The starting design is a nanobody with no well-defined predicted position on its target, a helix-turn-helix transcriptional regulator from Streptomyces (possibly just one domain of it). All structures and binding effects here come from computation, and none has been measured in a laboratory.

Target sequence: MAVAVSGPESGEEPIGGCAPSLTAPLAERDRVERIARVLKAVADPTRLQLLYLIQTAPGGEACVCNLTEKLGLRQPTVSHHLKTMATAGLLAREKRGTWVWYSVDRDGMRAVRDILRSPVGALI

Starting nanobody: EVQLLESGGGEVQPGGSLRLSCAASGFTFSSYVMSWYRQAPGKQREWVSTILKVGLDTYAESVKGRFTISRDNAKNTLYLQMSSLRAEDTAVYYCARKKPNSRSSGEEAMDVWGQGTLVTVKP

A model of the two together, with the target as the first chain:
Amino acid sequence: MAVAVSGPESGEEPIGGCAPSLTAPLAERDRVERIARVLKAVADPTRLQLLYLIQTAPGGEACVCNLTEKLGLRQPTVSHHLKTMATAGLLAREKRGTWVWYSVDRDGMRAVRDILRSPVGALI
Amino acid sequence: EVQLLESGGGEVQPGGSLRLSCAASGFTFSSYVMSWYRQAPGKQREWVSTILKVGLDTYAESVKGRFTISRDNAKNTLYLQMSSLRAEDTAVYYCARKKPNSRSSGEEAMDVWGQGTLVTVKP
Repeated sequence: MAVAVSGPESGEEPIGGCAPSLTAPLAERDRVERIARVLKAVADPTRLQLLYLIQTAPGGEACVCNLTEKLGLRQPTVSHHLKTMATAGLLAREKRGTWVWYSVDRDGMRAVRDILRSPVGALI
Repeated sequence: EVQLLESGGGEVQPGGSLRLSCAASGFTFSSYVMSWYRQAPGKQREWVSTILKVGLDTYAESVKGRFTISRDNAKNTLYLQMSSLRAEDTAVYYCARKKPNSRSSGEEAMDVWGQGTLVTVKP
């Protein structure tokens, strides 16, 4: 005697219409943390202003001195913001004499664009 | 002396898999953006994949979903896991280190290259 197909009859229904409809595997935590660090590096009004100024500067690069003058902030404050973005891979840094110059790092910016264009694709 | 040494190449059937390794020495590996390039016979060298210092990865469209770049900073080693290989993936694969402070991407931004490892996907 074949046992009737008894699989679907557990008898319990999800409560409140919150049926488990989420079937995609959860993204790896380490990857999500890396993505979050990069996105946090751009998620600041001052850092967005700095990115804009650097990208629109002649030759796509700007000196710390000009950035501080334009923003009207103290140099240690501007330098901290620039370092935060450079550590995340978003800026390239070059010392020229006594001053440091910054430009947008194309590999870092590509990574940000890929995340924002397809967040699901970036997580997998 | 700064060196990059690739290994893991070989012959494989279409649909097969290979894992390439690149052993780095003579520099602080964790401080550098690293890339894979490849050069098919008679063609220019082309970008395959880049991994940032923080471990975030990017890929050429032709390999996205099939290749995975990774790094082990404790072992000073870069990897390329290749799967679903196709005849057009036949090439010499090169490990490359990005120049410090280069804003560019692409071949001109690299200052150290390995000797390459041959991957042949038999038709």

Residues are numbered sequentially along each chain, not by an antibody scheme. Each mutant is made from, and compared with, the baseline, meaning the best design so far.

## Mutant 1

What does p.Leu56His do in the binder's CDR2, where the leucine has no reliable contacts?

It is predicted to impair binding and is dropped. The mutant has no settled position either, so contacts cannot explain the loss.

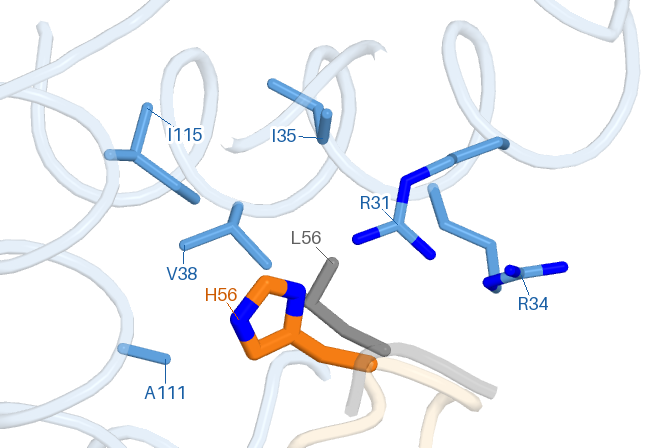
The p.Leu56His swap, with the old side chain gray, the new one orange, and target residues including Arg34, Ile35 and Val38 blue. Throughout, dashed lines are the polar contacts of just the one model drawn; the description keeps to bonds found in a majority of the models.

## Mutant 2

Binder Ser105, in CDR3, has no established partner. What comes of enlarging it with p.Ser105Tyr?

The result is a predicted loss, and serine stays. The binder's placement remains too uncertain to suggest why.

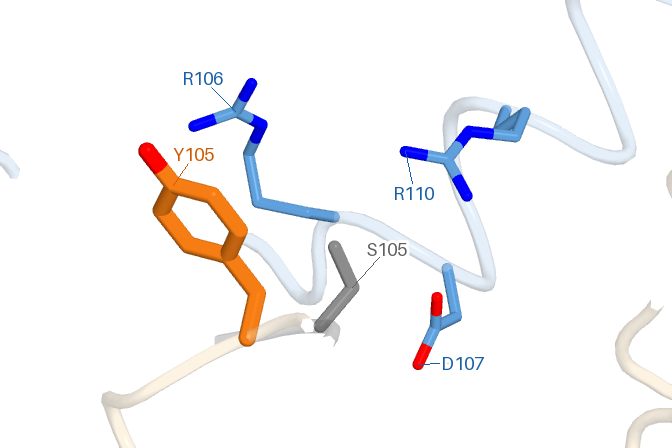
The p.Ser105Tyr swap with target Arg106, Asp107 and Arg110.

## Mutant 3

How does the binder fare with p.Asp57Glu in CDR2 plus p.Lys98Arg, p.Arg103Gly and p.Ser105Tyr in CDR3, all at positions without dependable contacts?

It is predicted to bind more weakly, so the baseline stands. No clear interface emerges. The tyrosine swap is unfavorable alone and may contribute here.

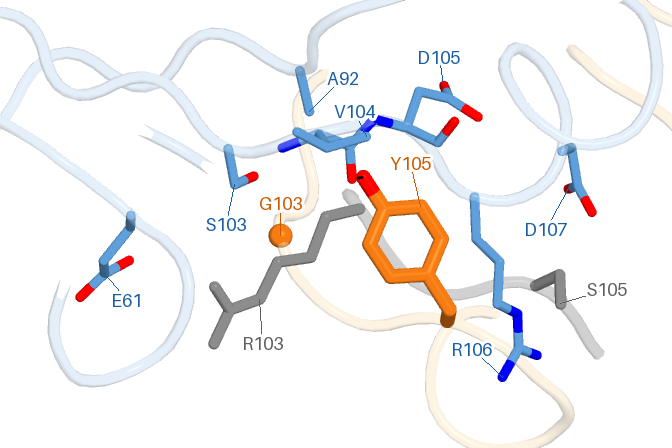
The p.Arg103Gly and p.Ser105Tyr swaps with target Glu61, Ala92 and Ser103 through Asp107.

## Mutant 4

Again the old residues have no assignable partners. What follows from p.Leu52Arg, p.Leu56Val and p.Asp57Leu in CDR2, with p.Ser104Thr in CDR3?

The set is predicted to be harmful and is discarded. It yields no trustworthy arrangement, and no single swap can be blamed.

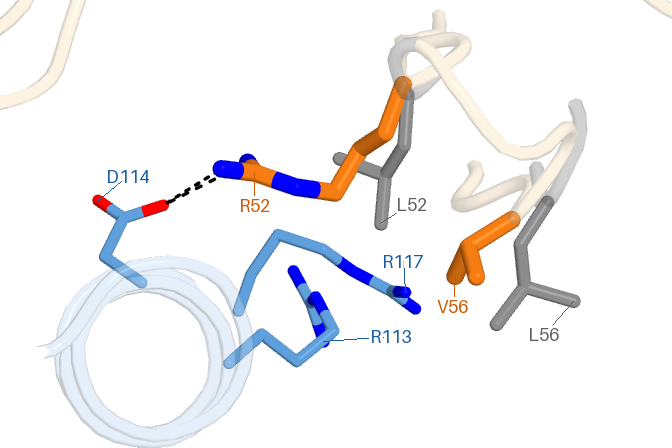
The p.Leu56Val and p.Leu52Arg swaps with target Arg113, Asp114 and Arg117, the old binder overlaid on the new pose.

## Mutant 5

Binder Ser102, in CDR3, likewise has no defined contact. What is the effect of p.Ser102Phe?

It is predicted to improve binding and becomes the baseline. The nanobody now takes a definite position, with Phe102 grazing target Ala92 and Asp105. Such light contact hardly explains the gain, though the bulky ring may favor a loop shape that fits the target.

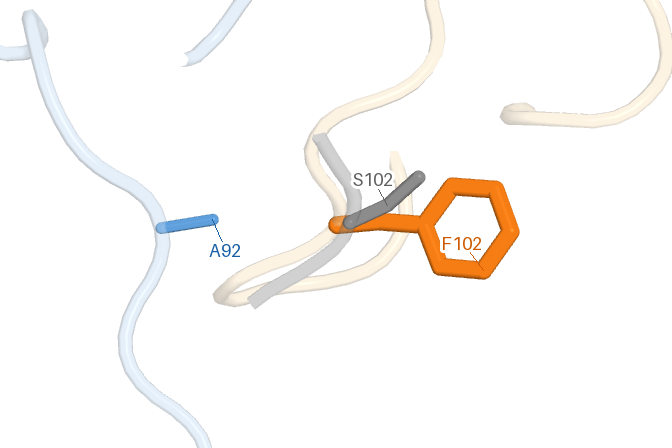
The p.Ser102Phe swap with target Ala92.

## Mutant 6

Binder Arg103 hydrogen-bonds to the backbone of target Gly59 and Gly60, rests against Ser103, and shares a backbone-to-backbone hydrogen bond with Arg106. Binder Val33 in CDR1 brushes target Asp107, binder Val54 skims a patch including target Val38 and Ala88, and binder Ser104 grazes target Arg106 and Asp107. What happens with p.Val33Asn, p.Val54Ile, p.Arg103Tyr and p.Ser104Thr?

A large predicted loss follows, and none is kept. The binder no longer settles in one place. Losing the arginine's hydrogen bonds is a plausible cause, but it is not isolated.

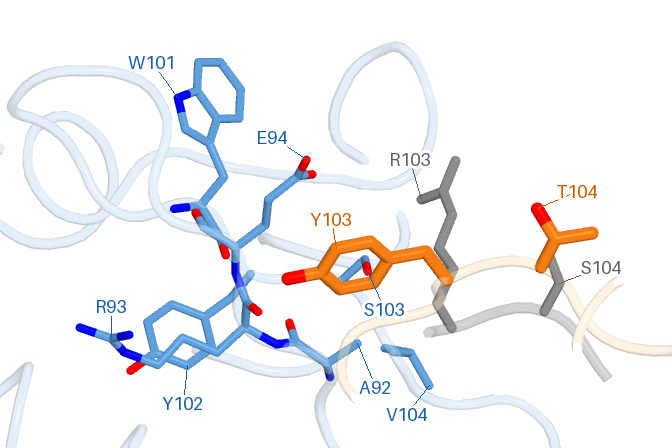
The p.Arg103Tyr and p.Ser104Thr swaps overlaid on the earlier pose, with target Ala92 through Glu94 and Trp101 through Val104.

## Mutant 7

Binder Asn101 lies against target Arg93, and binder Ser105 lightly touches target Arg106 and Asp107. With Val33 and Arg103 placed as above, what do p.Val33Ile, p.Asn101Gly, p.Arg103Pro and p.Ser105Gly do?

They are predicted to impair binding severely and are dropped. The placement becomes uncertain. Glycines add flexibility and proline lacks a backbone hydrogen-bond donor, so CDR3 may lose its shape.

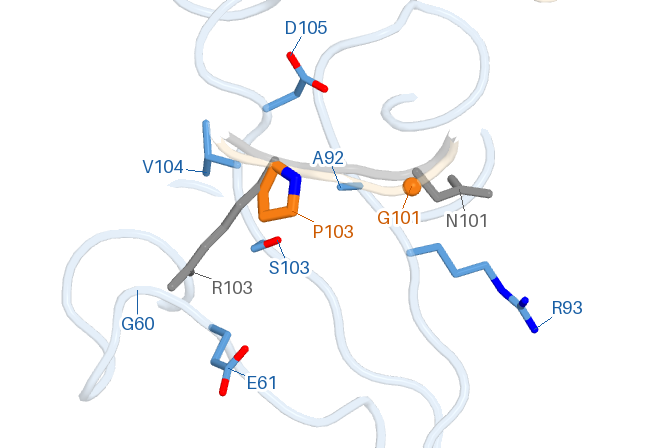
The p.Arg103Pro and p.Asn101Gly swaps with target residues including Gly60, Arg93 and Ser103.

## Mutant 8

What if p.Asn101Tyr alone replaces the binder asparagine that lies against target Arg93?

The mutant is predicted to bind far more weakly, leaving the baseline unchanged. No reliable contacts can be assigned to the tyrosine. Perhaps the loop, with its present neighboring side chains, cannot accommodate the ring.

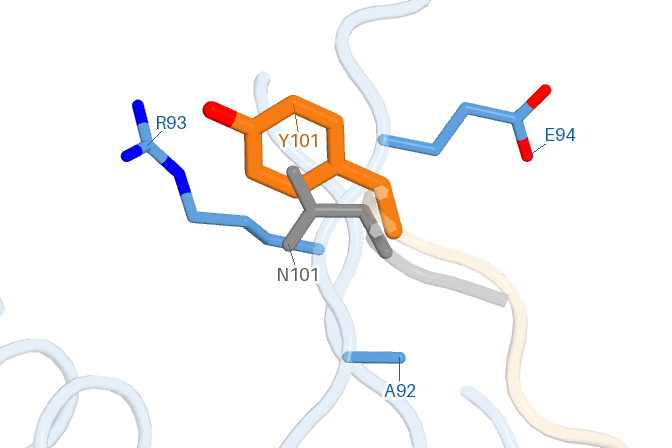
The p.Asn101Tyr swap with target Ala92, Arg93 and Glu94.

## Mutant 9

Binder Arg103 reaches the backbone of target Gly59 and Gly60. What does removing its side chain with p.Arg103Gly do?

This is predicted to be very harmful, and arginine stays. The defined interface disappears, suggesting that this baseline relies on the arginine's contacts, on a backbone stiffer than glycine's, or on both.

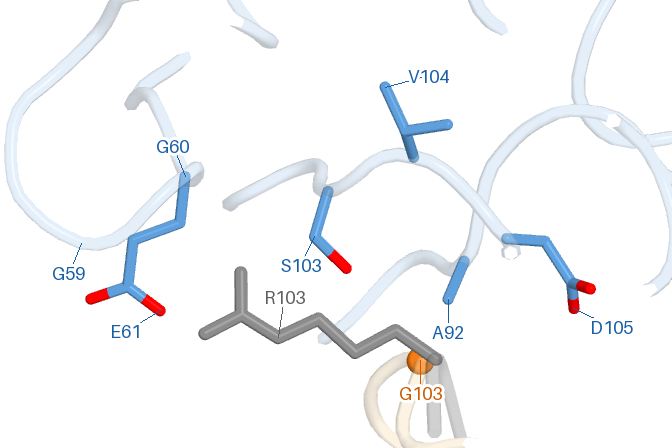
The p.Arg103Gly swap with target residues including Gly59, Gly60 and Ser103.

## Mutant 10

Binder Val33 only just reaches target Asp107. How does p.Val33Tyr fare?

It brings a large predicted loss and is discarded. The binder's position is again unresolved. A residue with little contact can still have little room, so the ring may crowd the target or the nearby loops.

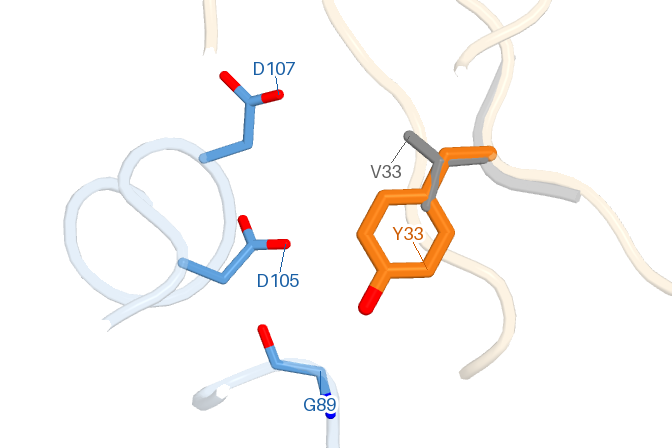
The p.Val33Tyr swap with target Gly89, Asp105 and Asp107.

## Mutant 11

Binder Asp57 forms a salt bridge with target Arg31. What is the result of p.Asp57Trp?

It is predicted to impair binding and is not kept. The tryptophan lies against target Arg31, Ile35 and Ala122 and hydrogen-bonds to the Ala122 backbone. Binder Thr58 gains hydrogen bonds to target Arg110 and Asp114 but leaves Ala111. Binder Glu61 gains a salt bridge with target Arg117, while binder Leu52 leaves target Gly108. The new contacts apparently do not repay the lost charge pair and packing.

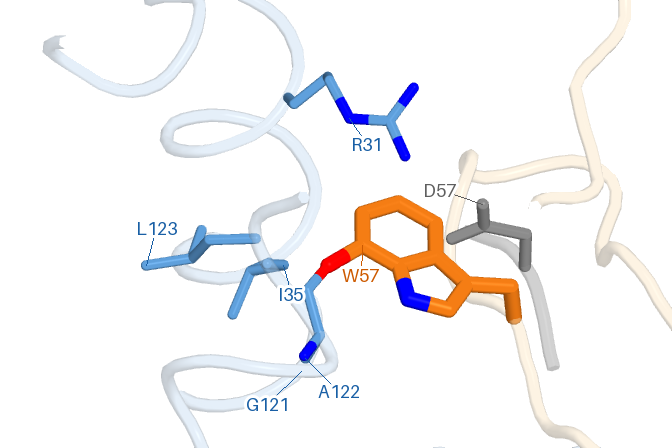
The p.Asp57Trp swap with target residues including Arg31, Ile35 and Ala122.

## Mutant 12

With Phe102 in place, binder Ser105 brushes target Arg106 and Asp107. What does p.Ser105Tyr do in this setting?

The predicted loss is large, and serine stays. No dependable interface remains. Since tyrosine is unfavorable on both baselines, its bulk may suit this part of the loop poorly.

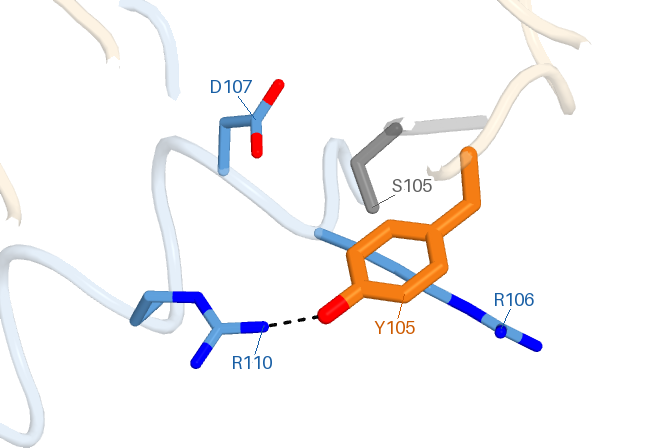
The p.Ser105Tyr swap with target Arg106, Asp107 and Arg110.

## Mutant 13

Binder Thr50, in CDR2, rests on target Asp107, while binder Asn101, Arg103 and Ser104 have the contacts already described. What comes of p.Thr50Asn, p.Asn101Asp, p.Arg103Ile and p.Ser104Trp?

This mutant is predicted to bind much more weakly and is dropped. It cannot be placed reliably. Removing the arginine without a compensating contact may matter, though any of the swaps could contribute.

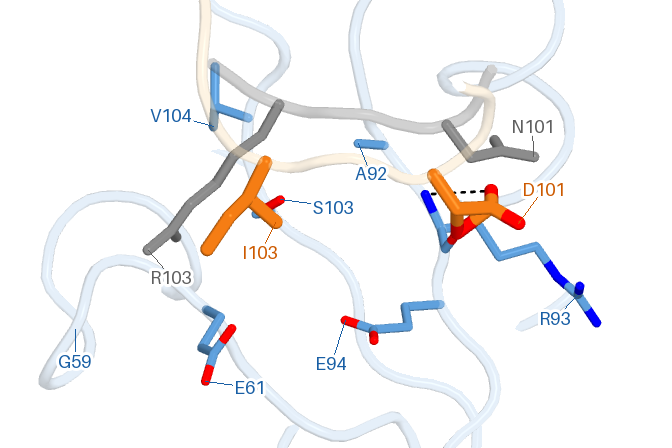
The p.Arg103Ile and p.Asn101Asp swaps with target residues including Gly59, Glu61, Arg93 and Ser103.

## Mutant 14

The backbone of binder Gly55 hydrogen-bonds to target Arg34, and binder Asp57 pairs with target Arg31. In CDR3, Asn101 meets target Arg93 and Arg103 reaches target Gly59 and Gly60. What happens with p.Gly55Glu, p.Asp57Glu, p.Asn101Tyr and p.Arg103Thr?

The result is a large predicted gain, and all four swaps enter the baseline. Binder Tyr101 hydrogen-bonds to target Glu61 and nestles against the strand residues Ala92, Arg93, Glu94, Tyr102 and Ser103. Binder Thr103 also touches target Glu61. In CDR2, Glu55 lies along target Arg34 and Glu57 keeps the salt bridge with target Arg31.

Elsewhere, binder Phe102 settles onto target Ala92 and hydrogen-bonds through its backbone to target Ser103. The binder's own Glu61 pairs with target Arg117, while binder Leu56 leaves target Ala111.

Tyr101 alone is a large predicted loss, as is every earlier mutant of this baseline that replaces Arg103. Perhaps the smaller threonine makes room for the tyrosine, which then takes over the arginine's anchoring role. The CDR2 swaps may also help, so the credit belongs to the set.

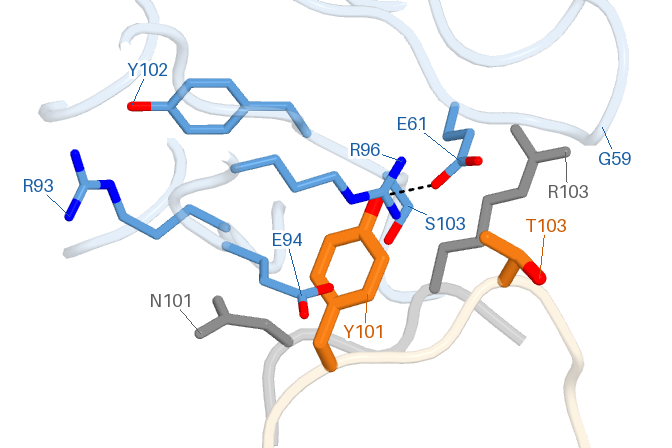
The p.Arg103Thr and p.Asn101Tyr swaps with target residues including Glu61, Arg93, Glu94 and Tyr102, the old binder overlaid on the new pose.

## Mutant 15

Binder Tyr59, in CDR2, hydrogen-bonds through its backbone to target Arg110. What does p.Tyr59His do?

It is predicted to be helpful and is carried forward. His59 only grazes target Asp114 and the hydrogen bond is gone, so the contacts do not explain the gain.

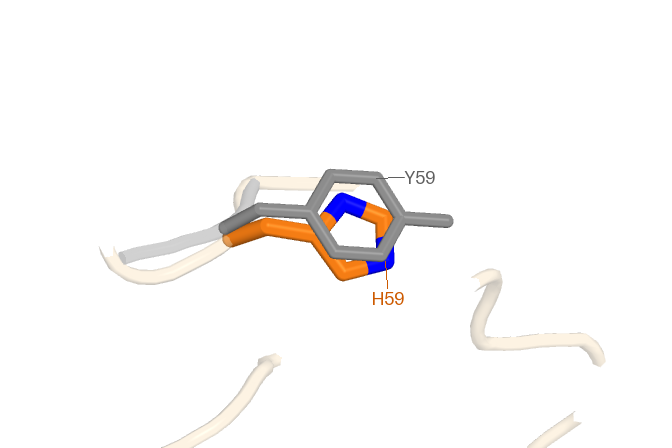
The p.Tyr59His swap, with no target residue near enough to draw.

## The resulting design

Mutant 15 is the best overall and is predicted to bind far more tightly than the start. It carries p.Gly55Glu, p.Asp57Glu, p.Tyr59His, p.Asn101Tyr, p.Ser102Phe and p.Arg103Thr.

Final sequence: EVQLLESGGGEVQPGGSLRLSCAASGFTFSSYVMSWYRQAPGKQREWVSTILKVELETHAESVKGRFTISRDNAKNTLYLQMSSLRAEDTAVYYCARKKPYFTSSGEEAMDVWGQGTLVTVKP

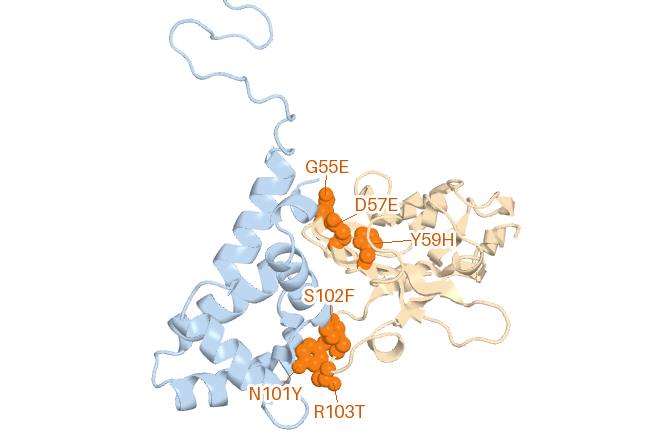
The whole final complex, with the target pale blue, the binder pale orange, and side chains that differ from the start as orange spheres.

Against the target's strands around Ala92 and Ser103, the predictions favor aromatic side chains at binder positions 101 and 102. Phe102 is favorable on its own, whereas Tyr101 is favored only in the set that includes a compact Thr103. Nearby, binder Lys98 supplies a positive charge for target Asp105 and Asp107.

Against the target's helices, they favor an acid at binder position 57 for target Arg31, with Glu55 beside target Arg34 and histidine at binder position 59. Nonpolar CDR2 side chains provide packing: Leu56 against target Arg34, Ile35 and Val38, Val54 against Ala88, and Leu52 against Asp107 and Gly108. Binder Thr58 and framework Lys64 give target Asp114 polar partners, and framework Trp47 rests on target Arg110. Several of these roles are seen only in the modelled structure, without a single swap to test them.

The predictions argue against tyrosine at binder positions 33 and 105, histidine at 56, trading the acid at 57 for tryptophan, and removing Arg103 without giving CDR3 another hold on the target.